The target is a CopG family transcriptional regulator from Bacillota, possibly just one domain of it: MITKSLKLDDSIVEDLELVVKGLNEKAGADIYDFSNVVRVAINQYLNSEIIKEIIESIRQRELGNRKDLLHASESSLSKDWLTPKEDKAWEHL

We start from this nanobody, numbered sequentially along its chain: QVQLQESGGGLVQAGGSLRLSCAVSGISVSNANMYWYRQAPGKQRELVAIIFADGYLLYADSAKGRFTISRDNTKNTVYLQMDNLKPEDTAVYYCNALYDFREYWGQGTQVTVSS

The binder's CDR2 lies against target Ile31, Tyr32 and the helix bearing Arg39 and Asn43. Its CDR3 meets target Gln44 and Lys26, its CDR1 reaches Asn47 and Lys52, and its framework Leu47 bonds backbone to backbone with target Ala27. All structures and binding effects here are computed estimates, awaiting experimental confirmation. Each mutant is built on the incumbent, the best design so far, and compared with it.

Is the p.Tyr56Leu mutant a tighter or a looser binder? Looser, by prediction. Binder Tyr56 rests against target Arg39, and with leucine no reliable pose emerges. An aromatic face probably suits arginine's flat, charged end better than a branched aliphatic chain does.

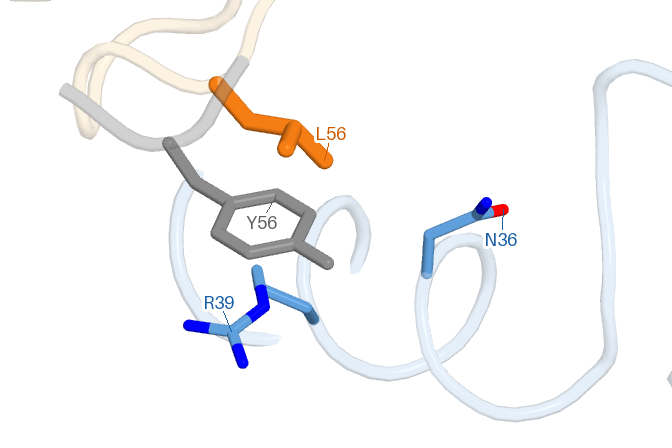
Close-up of p.Tyr56Leu near target Asn36 and Arg39, with the old side chain gray, the new one orange and target residues blue. Here and below, any dashes link polar atoms that lie close in one sampled model; the text goes by what most predictions agree on, which may be fewer bonds.

Is p.Glu103Trp likely to hurt the interaction? Yes, it is predicted to hurt badly. Binder Glu103 forms a salt bridge with target Lys26, which neutral, bulky tryptophan cannot do. The mutant's placement is uncertain, so either lost charge or added size could be responsible.

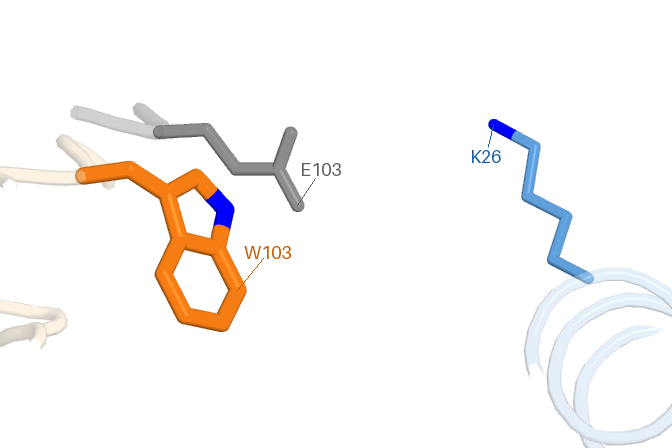
p.Glu103Trp beside target Lys26.

Does p.Asn31Tyr+p.Phe52Val+p.Tyr59Leu gain or lose affinity? Likely neither; predicted affinity holds. Binder Tyr31 trades asparagine's hydrogen bond to target Lys52 for packing, keeping contact with Asn47. Binder position 52 shifts from target Arg39 and Val40 to Asn43, while position 59 still only grazes Ile31. Hydrogen bonds appear to target Val40 and Asn43 but some to Gln44 vanish, so gains and losses may cancel. The starting design stays.

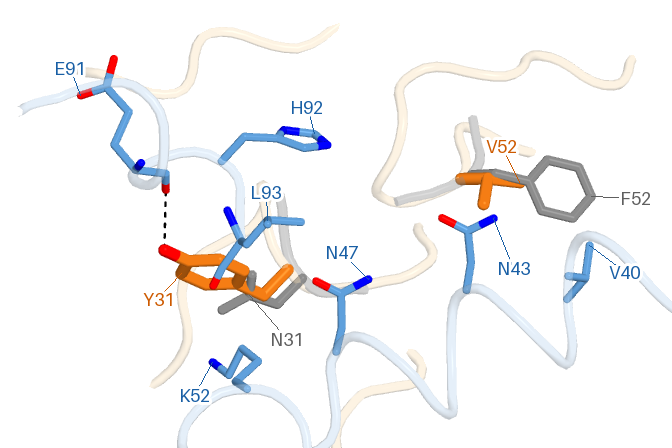
p.Asn31Tyr and p.Phe52Val with target Val40, Asn43, Asn47 and Lys52.

Would p.Asn31Tyr+p.Leu98Trp+p.Phe101Tyr lose grip on the target? No, its predicted grip tightens greatly, and it becomes the incumbent. Binder Tyr31 lies against target Asn47 and Lys52, Tyr101 against Gln44 and Ser48, and Trp98 only brushes Gln44. CDR3 gives up backbone hydrogen bonds to target Gln44, but the binder's unchanged Tyr99 now packs against Glu49 and Lys52, and its Asp54 adds a hydrogen bond to Asn43. The loop may be better seated, though no single mutation can take the credit.

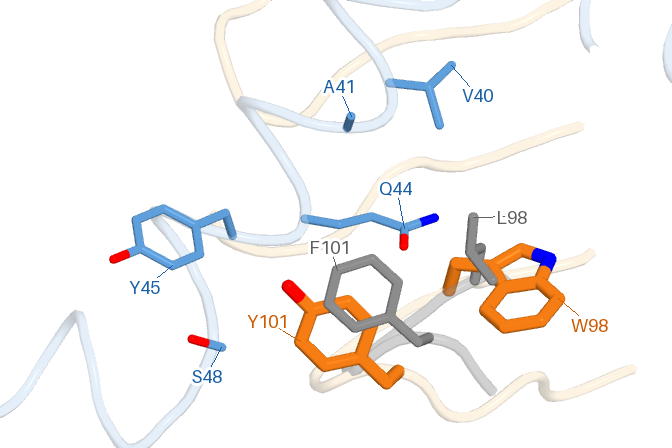
p.Phe101Tyr and p.Leu98Trp near target Val40, Gln44, Tyr45 and Ser48.

Is p.Tyr31Ser+p.Asp54Leu+p.Tyr56Val a gain or a loss for binding? Seemingly a large loss, with no dependable pose in the prediction. The binder loses its rings against target Asn47, Lys52 and Arg39, along with the aspartate that pairs with Arg39 and hydrogen-bonds to Asn43. Any of these could matter.

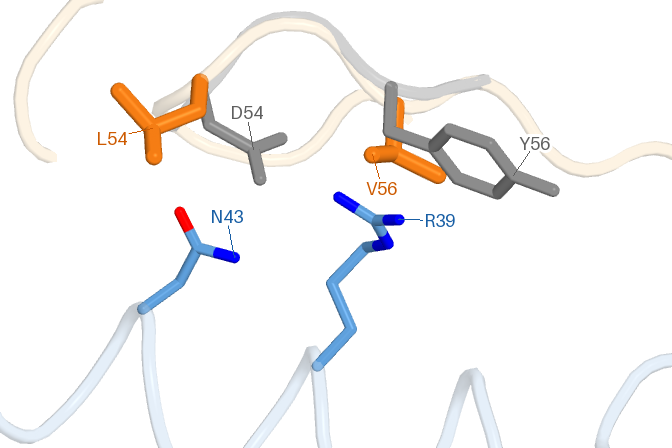
p.Asp54Leu and p.Tyr56Val laid onto the incumbent's pose, by target Arg39 and Asn43.

How does p.Leu58Met look? Very poor; predicted binding deteriorates sharply. Binder Leu58 nestles against target Ile31 and Asn36, whereas the methionine mutant cannot be placed with confidence. Both side chains are hydrophobic, so leucine's branched shape may be what counts.

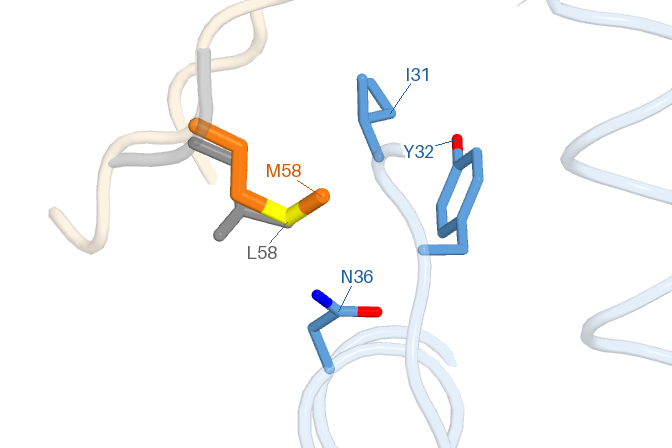
p.Leu58Met among target Ile31, Tyr32 and Asn36.

Does p.Trp98Asn bind more tightly or more loosely? Neither; computed affinity roughly matches the incumbent's. Binder Trp98 hardly meets target Gln44, while asparagine packs against it and forms a hydrogen bond, to no net benefit. Trp98 stays, but its large ring appears unnecessary for the earlier gain.

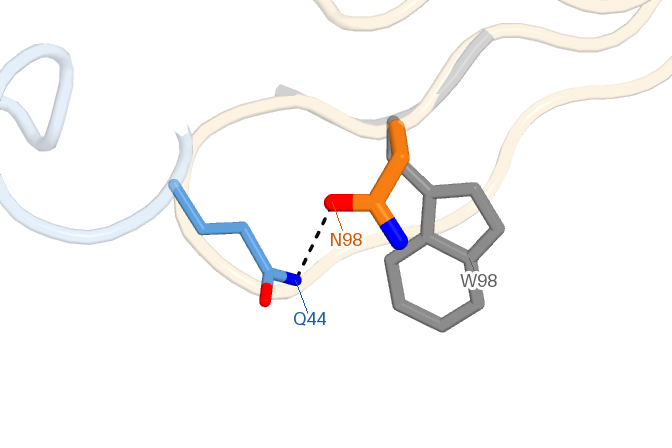
p.Trp98Asn next to target Gln44.

Will p.Tyr35Arg harm the interaction? Yes, severely, the prediction says. Binder Tyr35 only skims target Tyr32 and Val40, so lost contact hardly explains why no credible pose remains. Perhaps a positive charge is unwelcome beside these largely nonpolar groups, or the ring supports the binder's own structure.

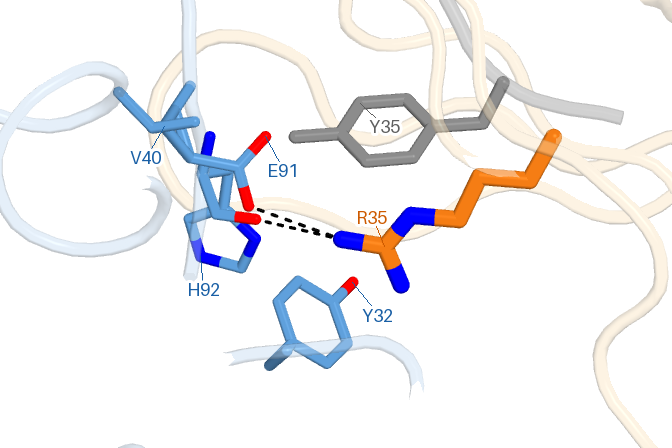
p.Tyr35Arg with target Tyr32, Val40, Glu91 and His92.

Should p.Ile50Tyr+p.Asp54Ser+p.Leu58Tyr gain affinity or lose it? It is expected to lose a great deal, and its pose is unresolved. Binder Ile50 and Leu58 both sit against target Ile31, where tyrosines might be crowded, and serine cannot replace the salt bridge from binder Asp54 to target Arg39. These effects cannot be separated.

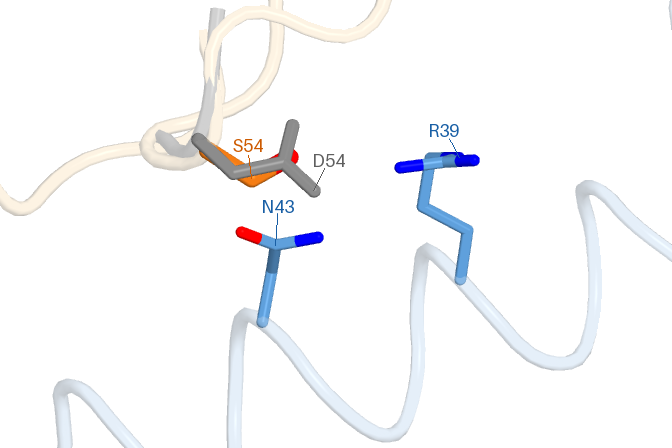
p.Asp54Ser overlaid on the incumbent's pose, beside target Arg39 and Asn43.

Would p.Leu58Val weaken the binder's hold? Yes, the modelled hold loosens greatly, leaving no trustworthy pose. Valine is shorter than leucine and may fall short of target Ile31 and Asn36. Since longer methionine also fares badly, this spot seems to need a particular fit.

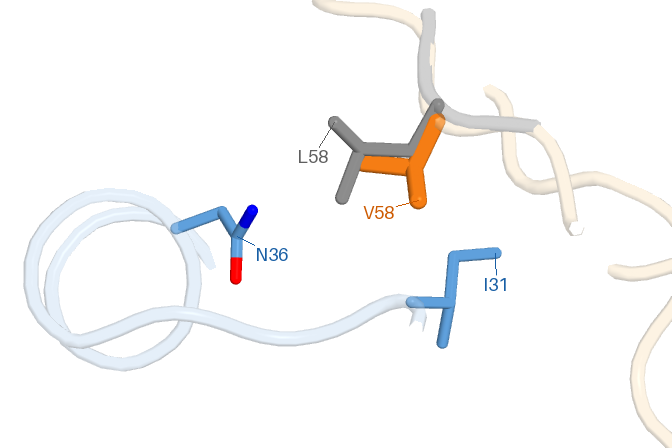
p.Leu58Val overlaid on the incumbent's pose, near target Ile31 and Asn36.

Would you call p.Asp100Glu a gain or a loss? A heavy loss, as computed, with the binder's position left in doubt. Binder Asp100 packs against target Ser48 and Glu49 and hydrogen-bonds to the Glu49 backbone, despite the like charge nearby. A longer side chain could spoil that bond or sharpen the repulsion.

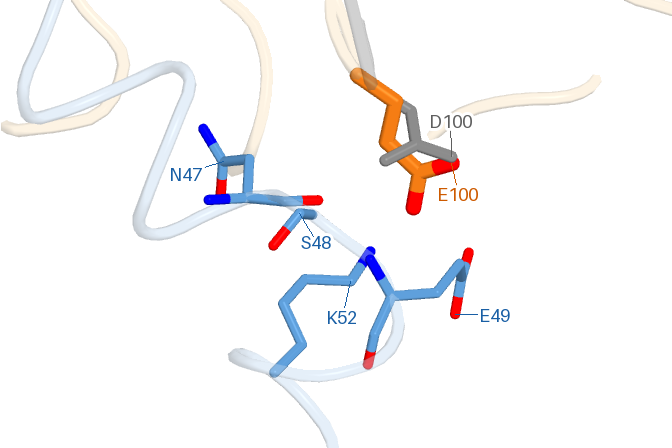
p.Asp100Glu amid target Asn47, Ser48, Glu49 and Lys52.

What do we make of p.Tyr99Leu? It looks very poor, with much weaker predicted binding and no convincing pose. Binder Tyr99 both packs against and hydrogen-bonds to target Glu49 and Lys52. Leucine offers neither a ring nor a hydroxyl, which plausibly leaves these charged residues poorly partnered.

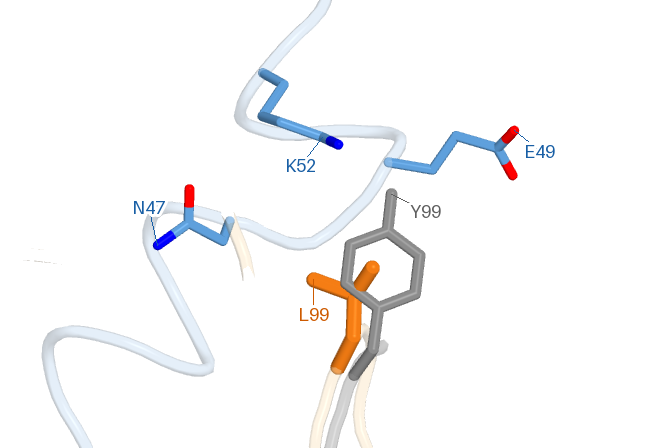
p.Tyr99Leu facing target Asn47, Glu49 and Lys52.

Is p.Tyr31Trp tighter or looser than the incumbent? Neither; predicted affinity is about level. Binder Tyr31 lies against target Asn47 and Lys52, which tryptophan touches only lightly. Close packing here may therefore be dispensable, at least with an aromatic residue in place. Tyr31 stays.

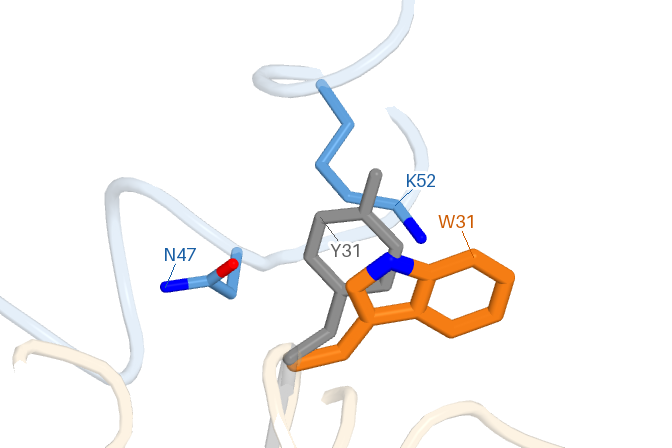
p.Tyr31Trp alongside target Asn47 and Lys52.

Is p.Asp54Asn+p.Tyr59Asn+p.Tyr101Gln likely to damage binding? Yes, the predicted damage is large, and no firm pose is found. Asparagine keeps the shape of binder Asp54 but drops the charge that pairs with target Arg39. The binder also loses the Tyr101 ring against target Gln44 and Ser48, and the faint touch of Tyr59 on Ile31. The charge is a reasonable suspect, but it never changes alone.

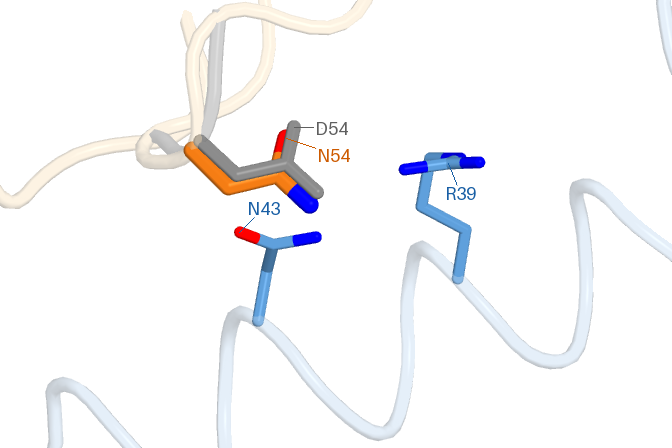
p.Asp54Asn laid onto the incumbent's pose, with target Arg39 and Asn43.

Is affinity likely to rise or fall with p.Tyr99Trp? It is predicted to fall. Tryptophan hydrogen-bonds to the backbone of target Asn47 but gives up tyrosine's bonds and packing with Glu49 and Lys52, and binder Tyr101 slips off target Ser48. Taken with the leucine result, this suggests that tyrosine's size and hydroxyl together suit the site.

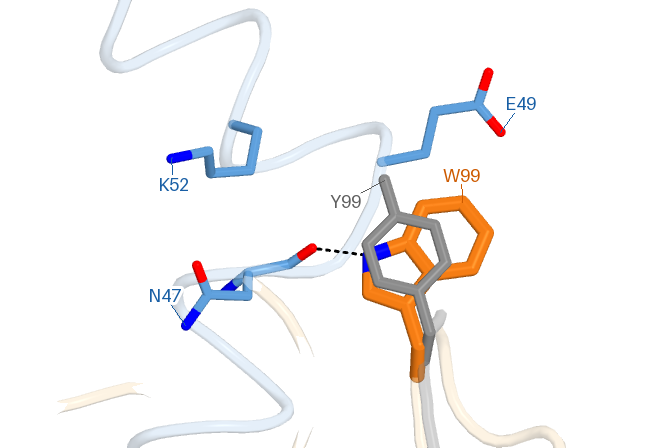
p.Tyr99Trp near target Asn47, Glu49 and Lys52.

Would p.Phe52Val lose grip on the target? No, its modelled grip tightens, and it becomes the incumbent. Binder Phe52 lies against target Arg39 and Val40; valine keeps Val40 and picks up Asn43. Binder Asn33 also gains a hydrogen bond to the target's Val40 backbone, so the smaller side chain may let the helix settle closer. This mutation earlier appeared in a combination that made no difference, where its companions or the different background may have masked it.

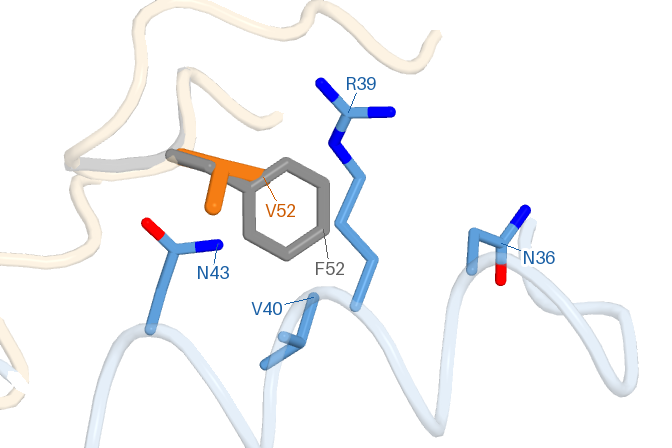
p.Phe52Val with target Asn36, Arg39, Val40 and Asn43.

The best design overall carries p.Asn31Tyr+p.Phe52Val+p.Leu98Trp+p.Phe101Tyr and is predicted to bind far better than the start, with moderate confidence in its interface: QVQLQESGGGLVQAGGSLRLSCAVSGISVSYANMYWYRQAPGKQRELVAIIVADGYLLYADSAKGRFTISRDNTKNTVYLQMDNLKPEDTAVYYCNAWYDYREYWGQGTQVTVSS

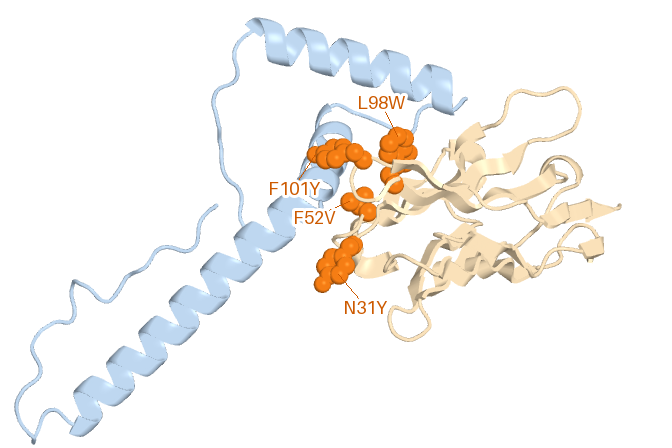
The final complex, with the target pale blue, the binder pale orange and side chains that differ from the start as orange spheres.

What, then, does this target want? Around its Ile31, Tyr32 and Asn36, the predictions favor branched hydrophobic side chains on the binder: leucine specifically at 58, with Leu47 and Ile50 alongside. At the target's Arg39 to Asn43 stretch, they favor a compact valine at binder position 52, the ring of Tyr56 and probably the charge of Asp54. Target Ser48, Glu49 and Lys52 are best met by binder Tyr99 and the short Asp100, with Tyr101 beside them, and target Lys26 by binder Glu103. Binder position 31 accepts tyrosine or tryptophan, and 98 tryptophan or asparagine. The predictions discourage arginine at binder position 35, tryptophan at 103, leucine at 56, and even modest changes of size or shape at 58, 99 and 100.